# Mutating a nanobody against serine/threonine kinase 33

The surface this nanobody covered on serine/threonine kinase 33 centred on a loop offering exposed backbone, an aspartate and hydrophobic side chains. Around it lay nonpolar patches on neighbouring helices and a helical stretch rich in basic residues. Every structure and binding outcome described here was computed, not measured.

Target sequence: MFLVMELCEDGELKEILHRKGCFTENETRHIIQSLASAIAYLHKKDIVHRDLKLENILVKSSETDEENEMKLNIKVTDFGLAVQKAGGSESMFQSTCGTPTYMAPEVISAHDYSQQCDIWSIGVIMYMLLCGDPPFIASSEEKLFELIKKGELHFINPIWQTVSEAAKHVLQLLLRVDPAHRITANELLDNLWITVTNRATKQKSSKPLSSVITAL

Starting nanobody: DVQLVESGGGLVQPGGSLRLSCAYSGSTRSIYRVDWYRQAPGKERELVAGIRLHGTNYADSTNYADSVKGRFTISRDSAKNTVYLQMNSLKPEDTAVYYCNAHKLESLFALMYWGQGTQVTVSS

In silico complex, binder last:
Amino acid sequence: MFLVMELCEDGELKEILHRKGCFTENETRHIIQSLASAIAYLHKKDIVHRDLKLENILVKSSETDEENEMKLNIKVTDFGLAVQKAGGSESMFQSTCGTPTYMAPEVISAHDYSQQCDIWSIGVIMYMLLCGDPPFIASSEEKLFELIKKGELHFINPIWQTVSEAAKHVLQLLLRVDPAHRITANELLDNLWITVTNRATKQKSSKPLSSVITAL
Amino acid sequence: DVQLVESGGGLVQPGGSLRLSCAYSGSTRSIYRVDWYRQAPGKERELVAGIRLHGTNYADSTNYADSVKGRFTISRDSAKNTVYLQMNSLKPEDTAVYYCNAHKLESLFALMYWGQGTQVTVSS
């Protein structure tokens, strides 16, 4: 777990997104897997970050694979709003998450919440990485809060036609308004969209190969 | 706090050309998209063209309403914080107030800012 700022050669993820416009689904998967792993670690320690945003995700290094896609080594930073929950029955309460900026629906509504506000932020980040726009855009803060509390997710930009239904489903699971229905960081890490490189194991267990072609 | 100033509107004959400018100032570092909208009398405001602003080593991405494709071109000059709308082969139905709209990224959200508009009139 990183509570210490590291020197990062490539700067903030926000700056890279600005330059590229958006990431491919494969590039996004790698970033989200790393982010979810970091958040799962924090949540296992009962630490809630509360201020996840593109500015707080630094790129330590980057490389380009054989298919010309970026693989970013990221670090999560800026724990100024982070809290560790006390054990026992007195869990998270009406405290705000992310004091100076727009927040998850339950925080805006002053409802009780827990570490699920970090999961919502992962969803917003994933949406931005895939299309270059945040999911909620308005002419005023008042209207913006209304959109966030309503929680309708729209895939209007034509680039969403190139994004898989699996990825869109993950976004819906991350951005559920009710934090109790939102998935956890560990559930995200186990989602088939994330584990796509391990699909060979599942296909092997579901279909006997030896009985058909190479019968001894 | 972002301010947008449109200029370049005016009276032009059918088939003529105009170039609109939208200069943006203030807290502009996180502006990532600028759009042109127009509103004709008695009609709702409609998107005309949009440009997504990328870094200096990347080409900006553009999109257009069907009614203006091939006639209008949106571009920017990053050194001047200005977005342009080049309007060619103008038609009377292009007569409207043209508004600049900027999207500024605020952490996990975006806020939109509007200019006050510039009048374009196409008539003989």

Numbering runs sequentially along each chain, with no antibody scheme. Initially, the binder's CDR3 lay along the central loop, its Ala110 and Met112 pairing with target backbone. In CDR2, Arg52 formed a salt bridge with target Asp133, while its neighbours met target His18 and Arg19. Each round mutated the best nanobody so far, the incumbent, and was judged against it.

## Round 1: isoleucine 31 to serine, arginine 52 to methionine, tyrosine 58 to tryptophan

These CDR1 and CDR2 mutations made predicted binding much weaker, and the starting design stayed. Ile31 had grazed target His18, Tyr58 had rested on target Arg19, and Arg52 had bonded to target Asp133 and the Gly132 backbone. Methionine cannot replace those polar interactions, a plausible cost, but the variant could not be placed reliably and no mutation was isolated.

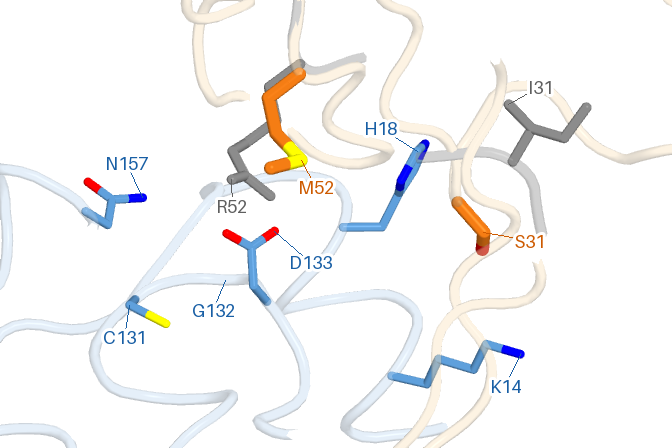
Arginine 52 to methionine and isoleucine 31 to serine overlaid on the earlier pose, with old side chains gray, new ones orange, and target residues including His18 and Asp133 blue. The close-ups each come from a single predicted structure, whose polar contacts are dashed; the discussion ignores those that don't recur across predictions.

## Round 2: histidine 103 to tyrosine

With tyrosine at this CDR3 position, predicted binding was stronger, and the variant became the incumbent. Both rings packed against target Ile137, but the larger, less polar tyrosine may have covered it better. Binder Gly55 also gained a backbone hydrogen bond to target His18.

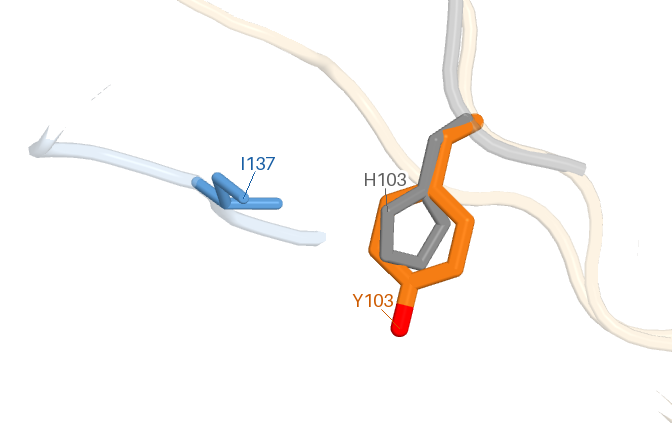
Histidine 103 to tyrosine, beside target Ile137.

## Round 3: leucine 111 to phenylalanine

Phenylalanine here in CDR3 left predicted binding essentially unchanged and was not kept. Leucine had lain against target Ser140, and the ring additionally reached Glu141 and Leu144, while binder Leu105 picked up target Met128. The wider contact brought no evident benefit.

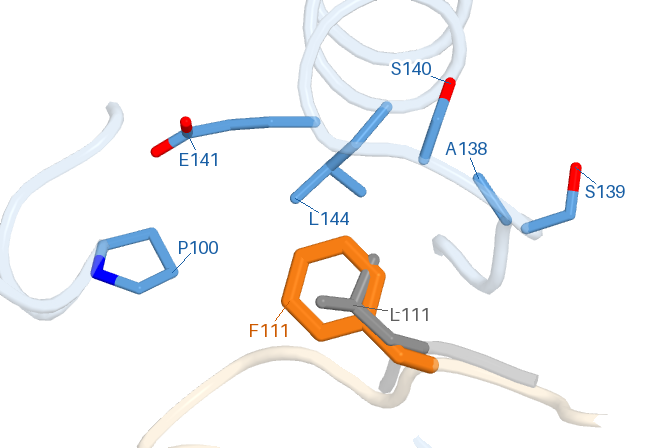
Leucine 111 to phenylalanine, near target Ser140, Glu141 and Leu144.

## Round 4: leucine 111 to arginine

Arginine at the same position was computed to be strongly unfavorable. It only skimmed target Ala138 through Ser140, suggesting that a flexible, charged side chain could not reproduce leucine's packing. Binder Ser30 gained a hydrogen bond to target Lys14, but binder Gly55 lost its bond to target His18.

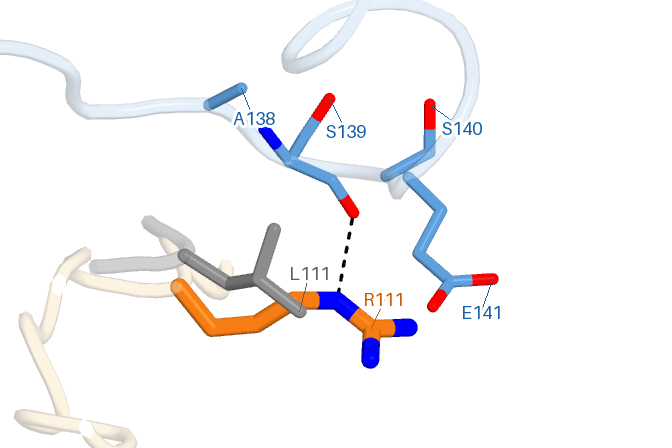
Leucine 111 to arginine, alongside target Ala138 through Glu141.

## Round 5: phenylalanine 109 to leucine

Predicted binding was much weaker with leucine at this CDR3 site. Phenylalanine had contacted target Met103 and Leu144; leucine kept Leu144 but exchanged Met103 for Glu141. Binder Leu105 came off target Pro134, and binder Ala110 and Gly55 lost hydrogen bonds to target Phe136 and His18, respectively. The aromatic ring probably helped seat the surrounding loop.

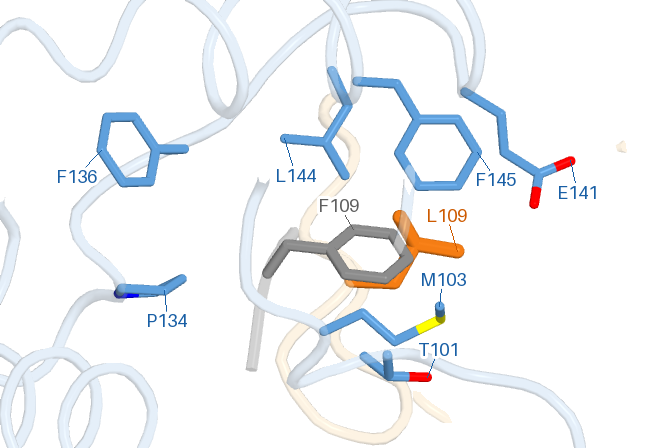
Phenylalanine 109 to leucine, among target Met103, Glu141 and Leu144.

## Round 6: leucine 53 to phenylalanine, glycine 55 to alanine, serine 107 to proline

Together, these mutations weakened predicted binding. In CDR2, positions 53 and 55 kept their backbone hydrogen bonds to target His18. In CDR3, proline packed against target Lys53, which serine had only brushed. These contacts did not explain the decline.

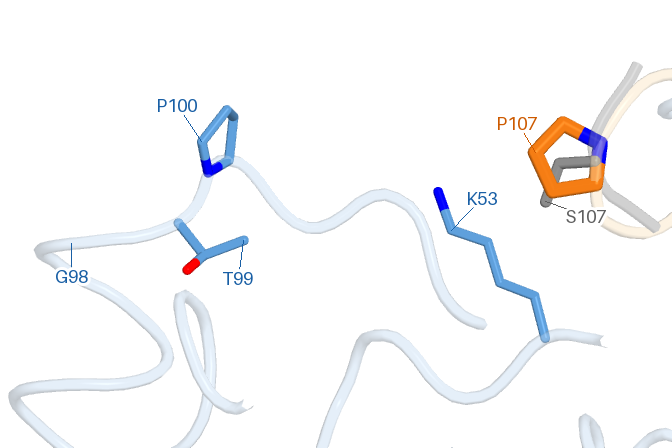
Serine 107 to proline, near target Lys53 and Pro100.

## Round 7: tyrosine 32 to valine, tyrosine 58 to leucine, leucine 105 to alanine

This combination, spanning all three CDRs, was computed to be highly unfavorable and gave no dependable pose. Tyr32 had hydrogen-bonded to target Asp133, Tyr58 had leaned on target Arg19, and Leu105 had covered target Pro134. Every replacement was smaller and valine lacks a hydroxyl, so both packing and hydrogen bonding may have suffered.

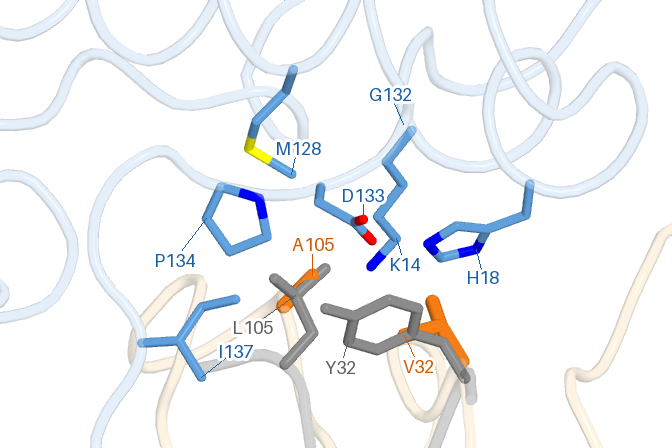
Leucine 105 to alanine and tyrosine 32 to valine, around target Asp133 and Pro134.

## Round 8: leucine 108 to isoleucine

Exchanging this CDR3 leucine for its isomer made predicted binding far weaker. Leucine had fitted against target Lys53, Ser121 and Val124. Isoleucine gave up Ser121 and added target Tyr102, Trp120 and Met128, while binder Gly55 lost its hydrogen bond. Branching nearer the backbone may have shifted the loop into a poorer fit despite the added contacts.

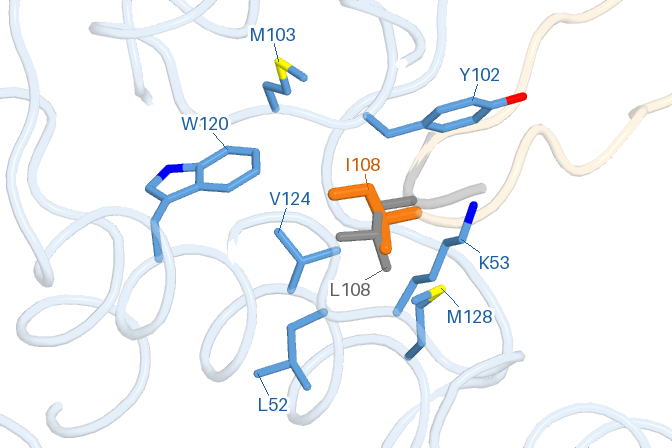
Leucine 108 to isoleucine, among target Lys53, Trp120, Val124 and Met128.

## Round 9: alanine 110 to arginine

Arginine at this CDR3 position was predicted to bind much more weakly, and no convincing complex emerged. Alanine had nestled against target Pro134 and Ile137 while pairing with the backbone of Phe136 and Ala138. So close an approach probably left no room for a long, charged side chain.

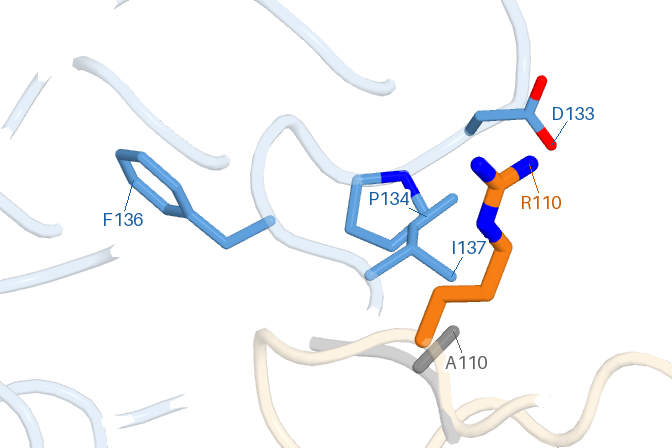
Alanine 110 to arginine overlaid on the earlier pose, beside target Pro134, Phe136 and Ile137.

## Round 10: leucine 53 to valine, tyrosine 58 to histidine, serine 107 to proline

These CDR2 and CDR3 mutations were computed to be very unfavorable. Val53 lacked leucine's backbone hydrogen bond to target His18, although His58 still met target Arg19 and Pro107 again contacted target Lys53. Binder Leu108 also came away from target Ser121. Proline had now appeared in two setbacks, but always with other mutations, leaving its own effect uncertain.

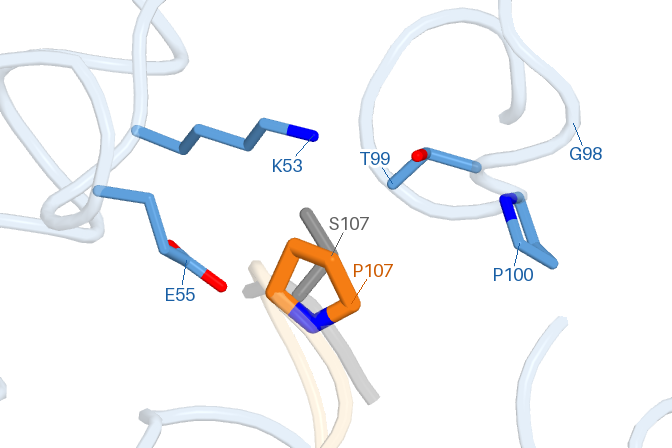
Serine 107 to proline, with target Lys53 and Glu55.

## Round 11: histidine 54 to tyrosine, glycine 55 to valine, phenylalanine 109 to tyrosine

These mutations strengthened predicted binding, and all three passed into the new incumbent. In CDR2, Tyr54 packed against target His18, whose backbone histidine had hydrogen-bonded, while Val55 lost glycine's bond and made only glancing contact. Binder Leu53 lost its hydrogen bond too, and Tyr58 its packing, but Thr56 now lay against target Arg19 and paired with its backbone. In CDR3, Tyr109 retained target Met103 and Leu144. The rearranged CDR2 may explain the gain, though no single mutation could be credited.

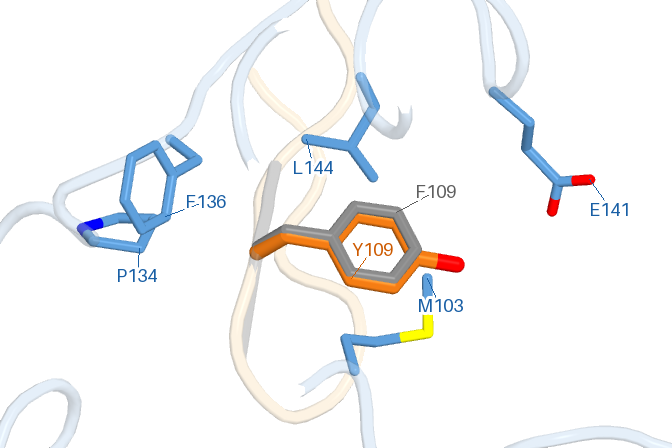
Phenylalanine 109 to tyrosine, beside target Met103 and Leu144.

## Round 12: leucine 111 to phenylalanine

On the new incumbent, phenylalanine gave weaker predicted binding. Leucine now reached both target Ser140 and Glu141, and the ring added only Leu144. The contacts did not reveal why a previously neutral mutation had become costly.

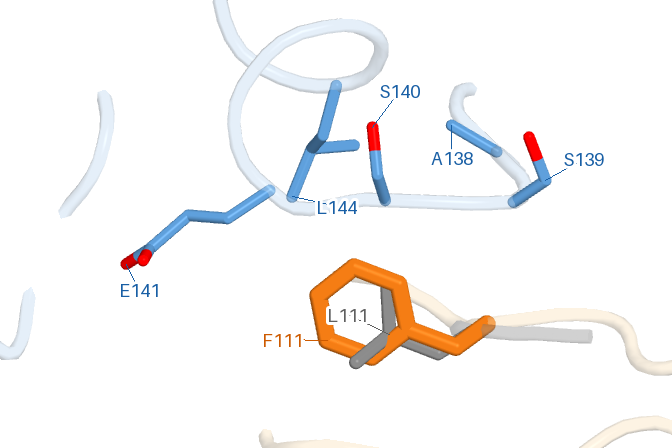
Leucine 111 to phenylalanine, with target Ser140, Glu141 and Leu144.

## Round 13: valine 55 to histidine, leucine 105 to isoleucine, leucine 111 to threonine

Predicted binding became far weaker with this set, which yielded no trustworthy pose. Val55 had scarcely engaged the target, whereas Leu105 had covered target Pro134 and Leu111 had met target Ser140 and Glu141. Introducing beta-branched residues may have distorted CDR3, but the histidine could also have contributed.

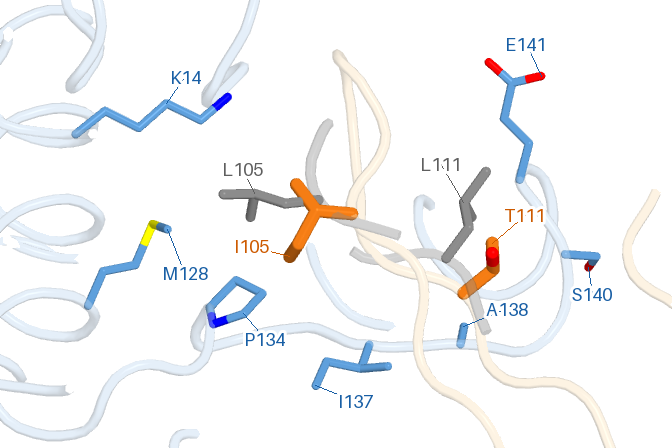
Leucine 105 to isoleucine and leucine 111 to threonine, near target Pro134, Ser140 and Glu141.

## Round 14: arginine 33 to glycine, valine 55 to isoleucine, serine 107 to asparagine

This trio was computed to be strongly unfavorable, leaving the nanobody's placement uncertain. Arg33 in CDR1 had formed a salt bridge with target Asp133, while binder Val55 and Ser107 had made only marginal contacts. Losing the charge pair was the likeliest cause, though it was not tested alone.

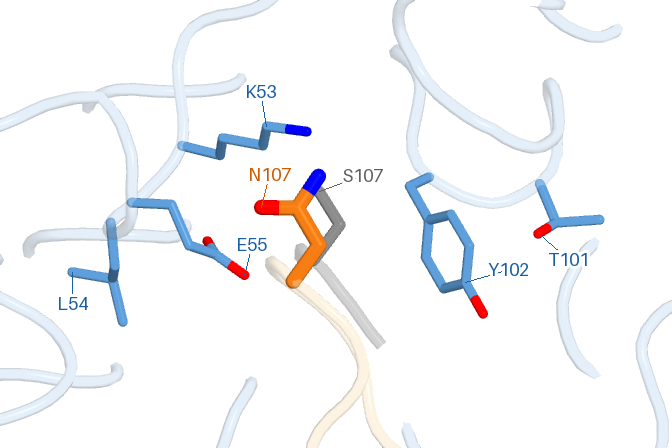
Serine 107 to asparagine, near target Lys53, Glu55 and Thr101.

## Round 15: glutamate 106 to arginine

Reversing this CDR3 charge weakened predicted binding. Glutamate had made no persistent contact, and arginine merely approached target Glu141 without forming a salt bridge. Nothing in those contacts accounted for the loss.

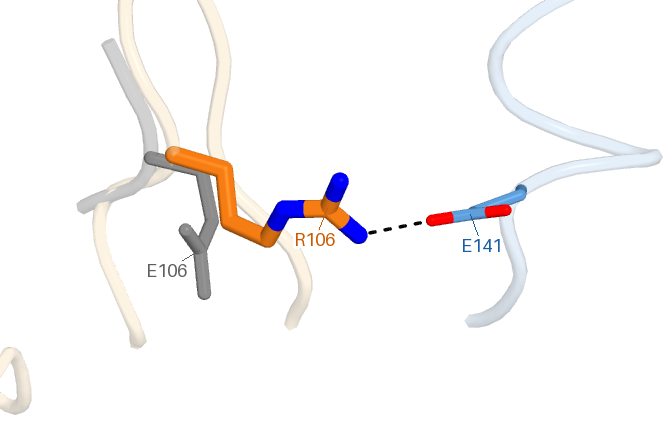
Glutamate 106 to arginine, with target Glu141.

## Round 16: arginine 52 to tyrosine, threonine 56 to glutamate, leucine 111 to glutamine

Modelled binding was weaker with these CDR2 and CDR3 mutations. Tyr52 touched and hydrogen-bonded target Asp133 but lacked arginine's salt bridge and its bond to target Gly132. Gln111 gave up leucine's packing on target Ser140 and Glu141. Glu56 preserved threonine's contacts with target Arg19 and added a salt bridge, and binder Val55 settled against target Gly21, but these gains apparently did not compensate.

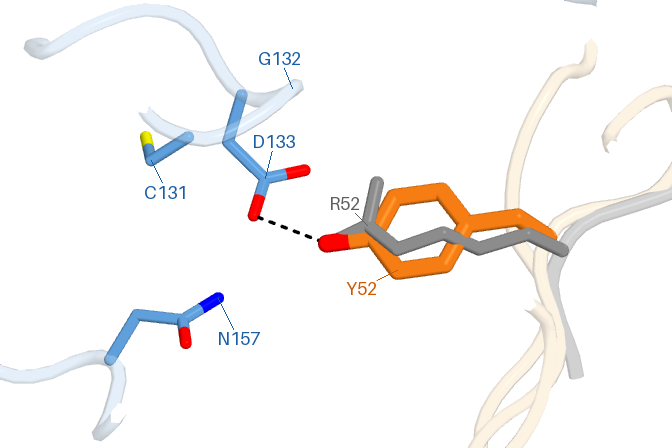
Arginine 52 to tyrosine, beside target Gly132 and Asp133.

## The mutations carried forward

The best design came from round 11, combining histidine 103 to tyrosine with histidine 54 to tyrosine, glycine 55 to valine and phenylalanine 109 to tyrosine. Its predicted binding was much stronger than the starting nanobody's, and its interface was modelled with confidence.

Final nanobody: DVQLVESGGGLVQPGGSLRLSCAYSGSTRSIYRVDWYRQAPGKERELVAGIRLYVTNYADSTNYADSVKGRFTISRDSAKNTVYLQMNSLKPEDTAVYYCNAYKLESLYALMYWGQGTQVTVSS

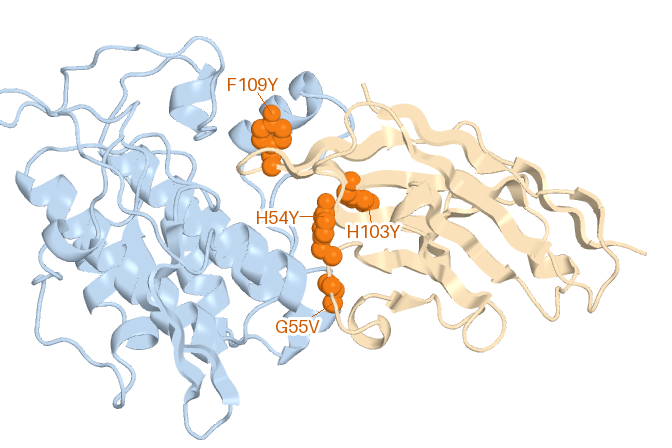
The final complex, with the target pale blue, the binder pale orange and side chains that differ from the start as orange spheres.

## What this target wants from a binder

The predictions favored a closely fitted, largely hydrophobic CDR3. That meant a small Ala110 and nearby Met112 pairing with target backbone, tyrosine at 103 against target Ile137, an aromatic ring at 109 against target Met103 and Leu144, and leucines at 108 and 111. They also favored keeping binder Tyr32, Arg33 and Arg52 as polar partners for target Asp133, Leu105 over target Pro134, and Tyr54 and Thr56 against target His18 and Arg19, although that evidence came from combined mutations.

The computed results argued against arginine at binder positions 106, 110 or 111, isoleucine at 108, and losing the ring at 109. Enlarging position 111 to phenylalanine gained nothing: on this surface, fit appeared to matter more than how widely a side chain reached.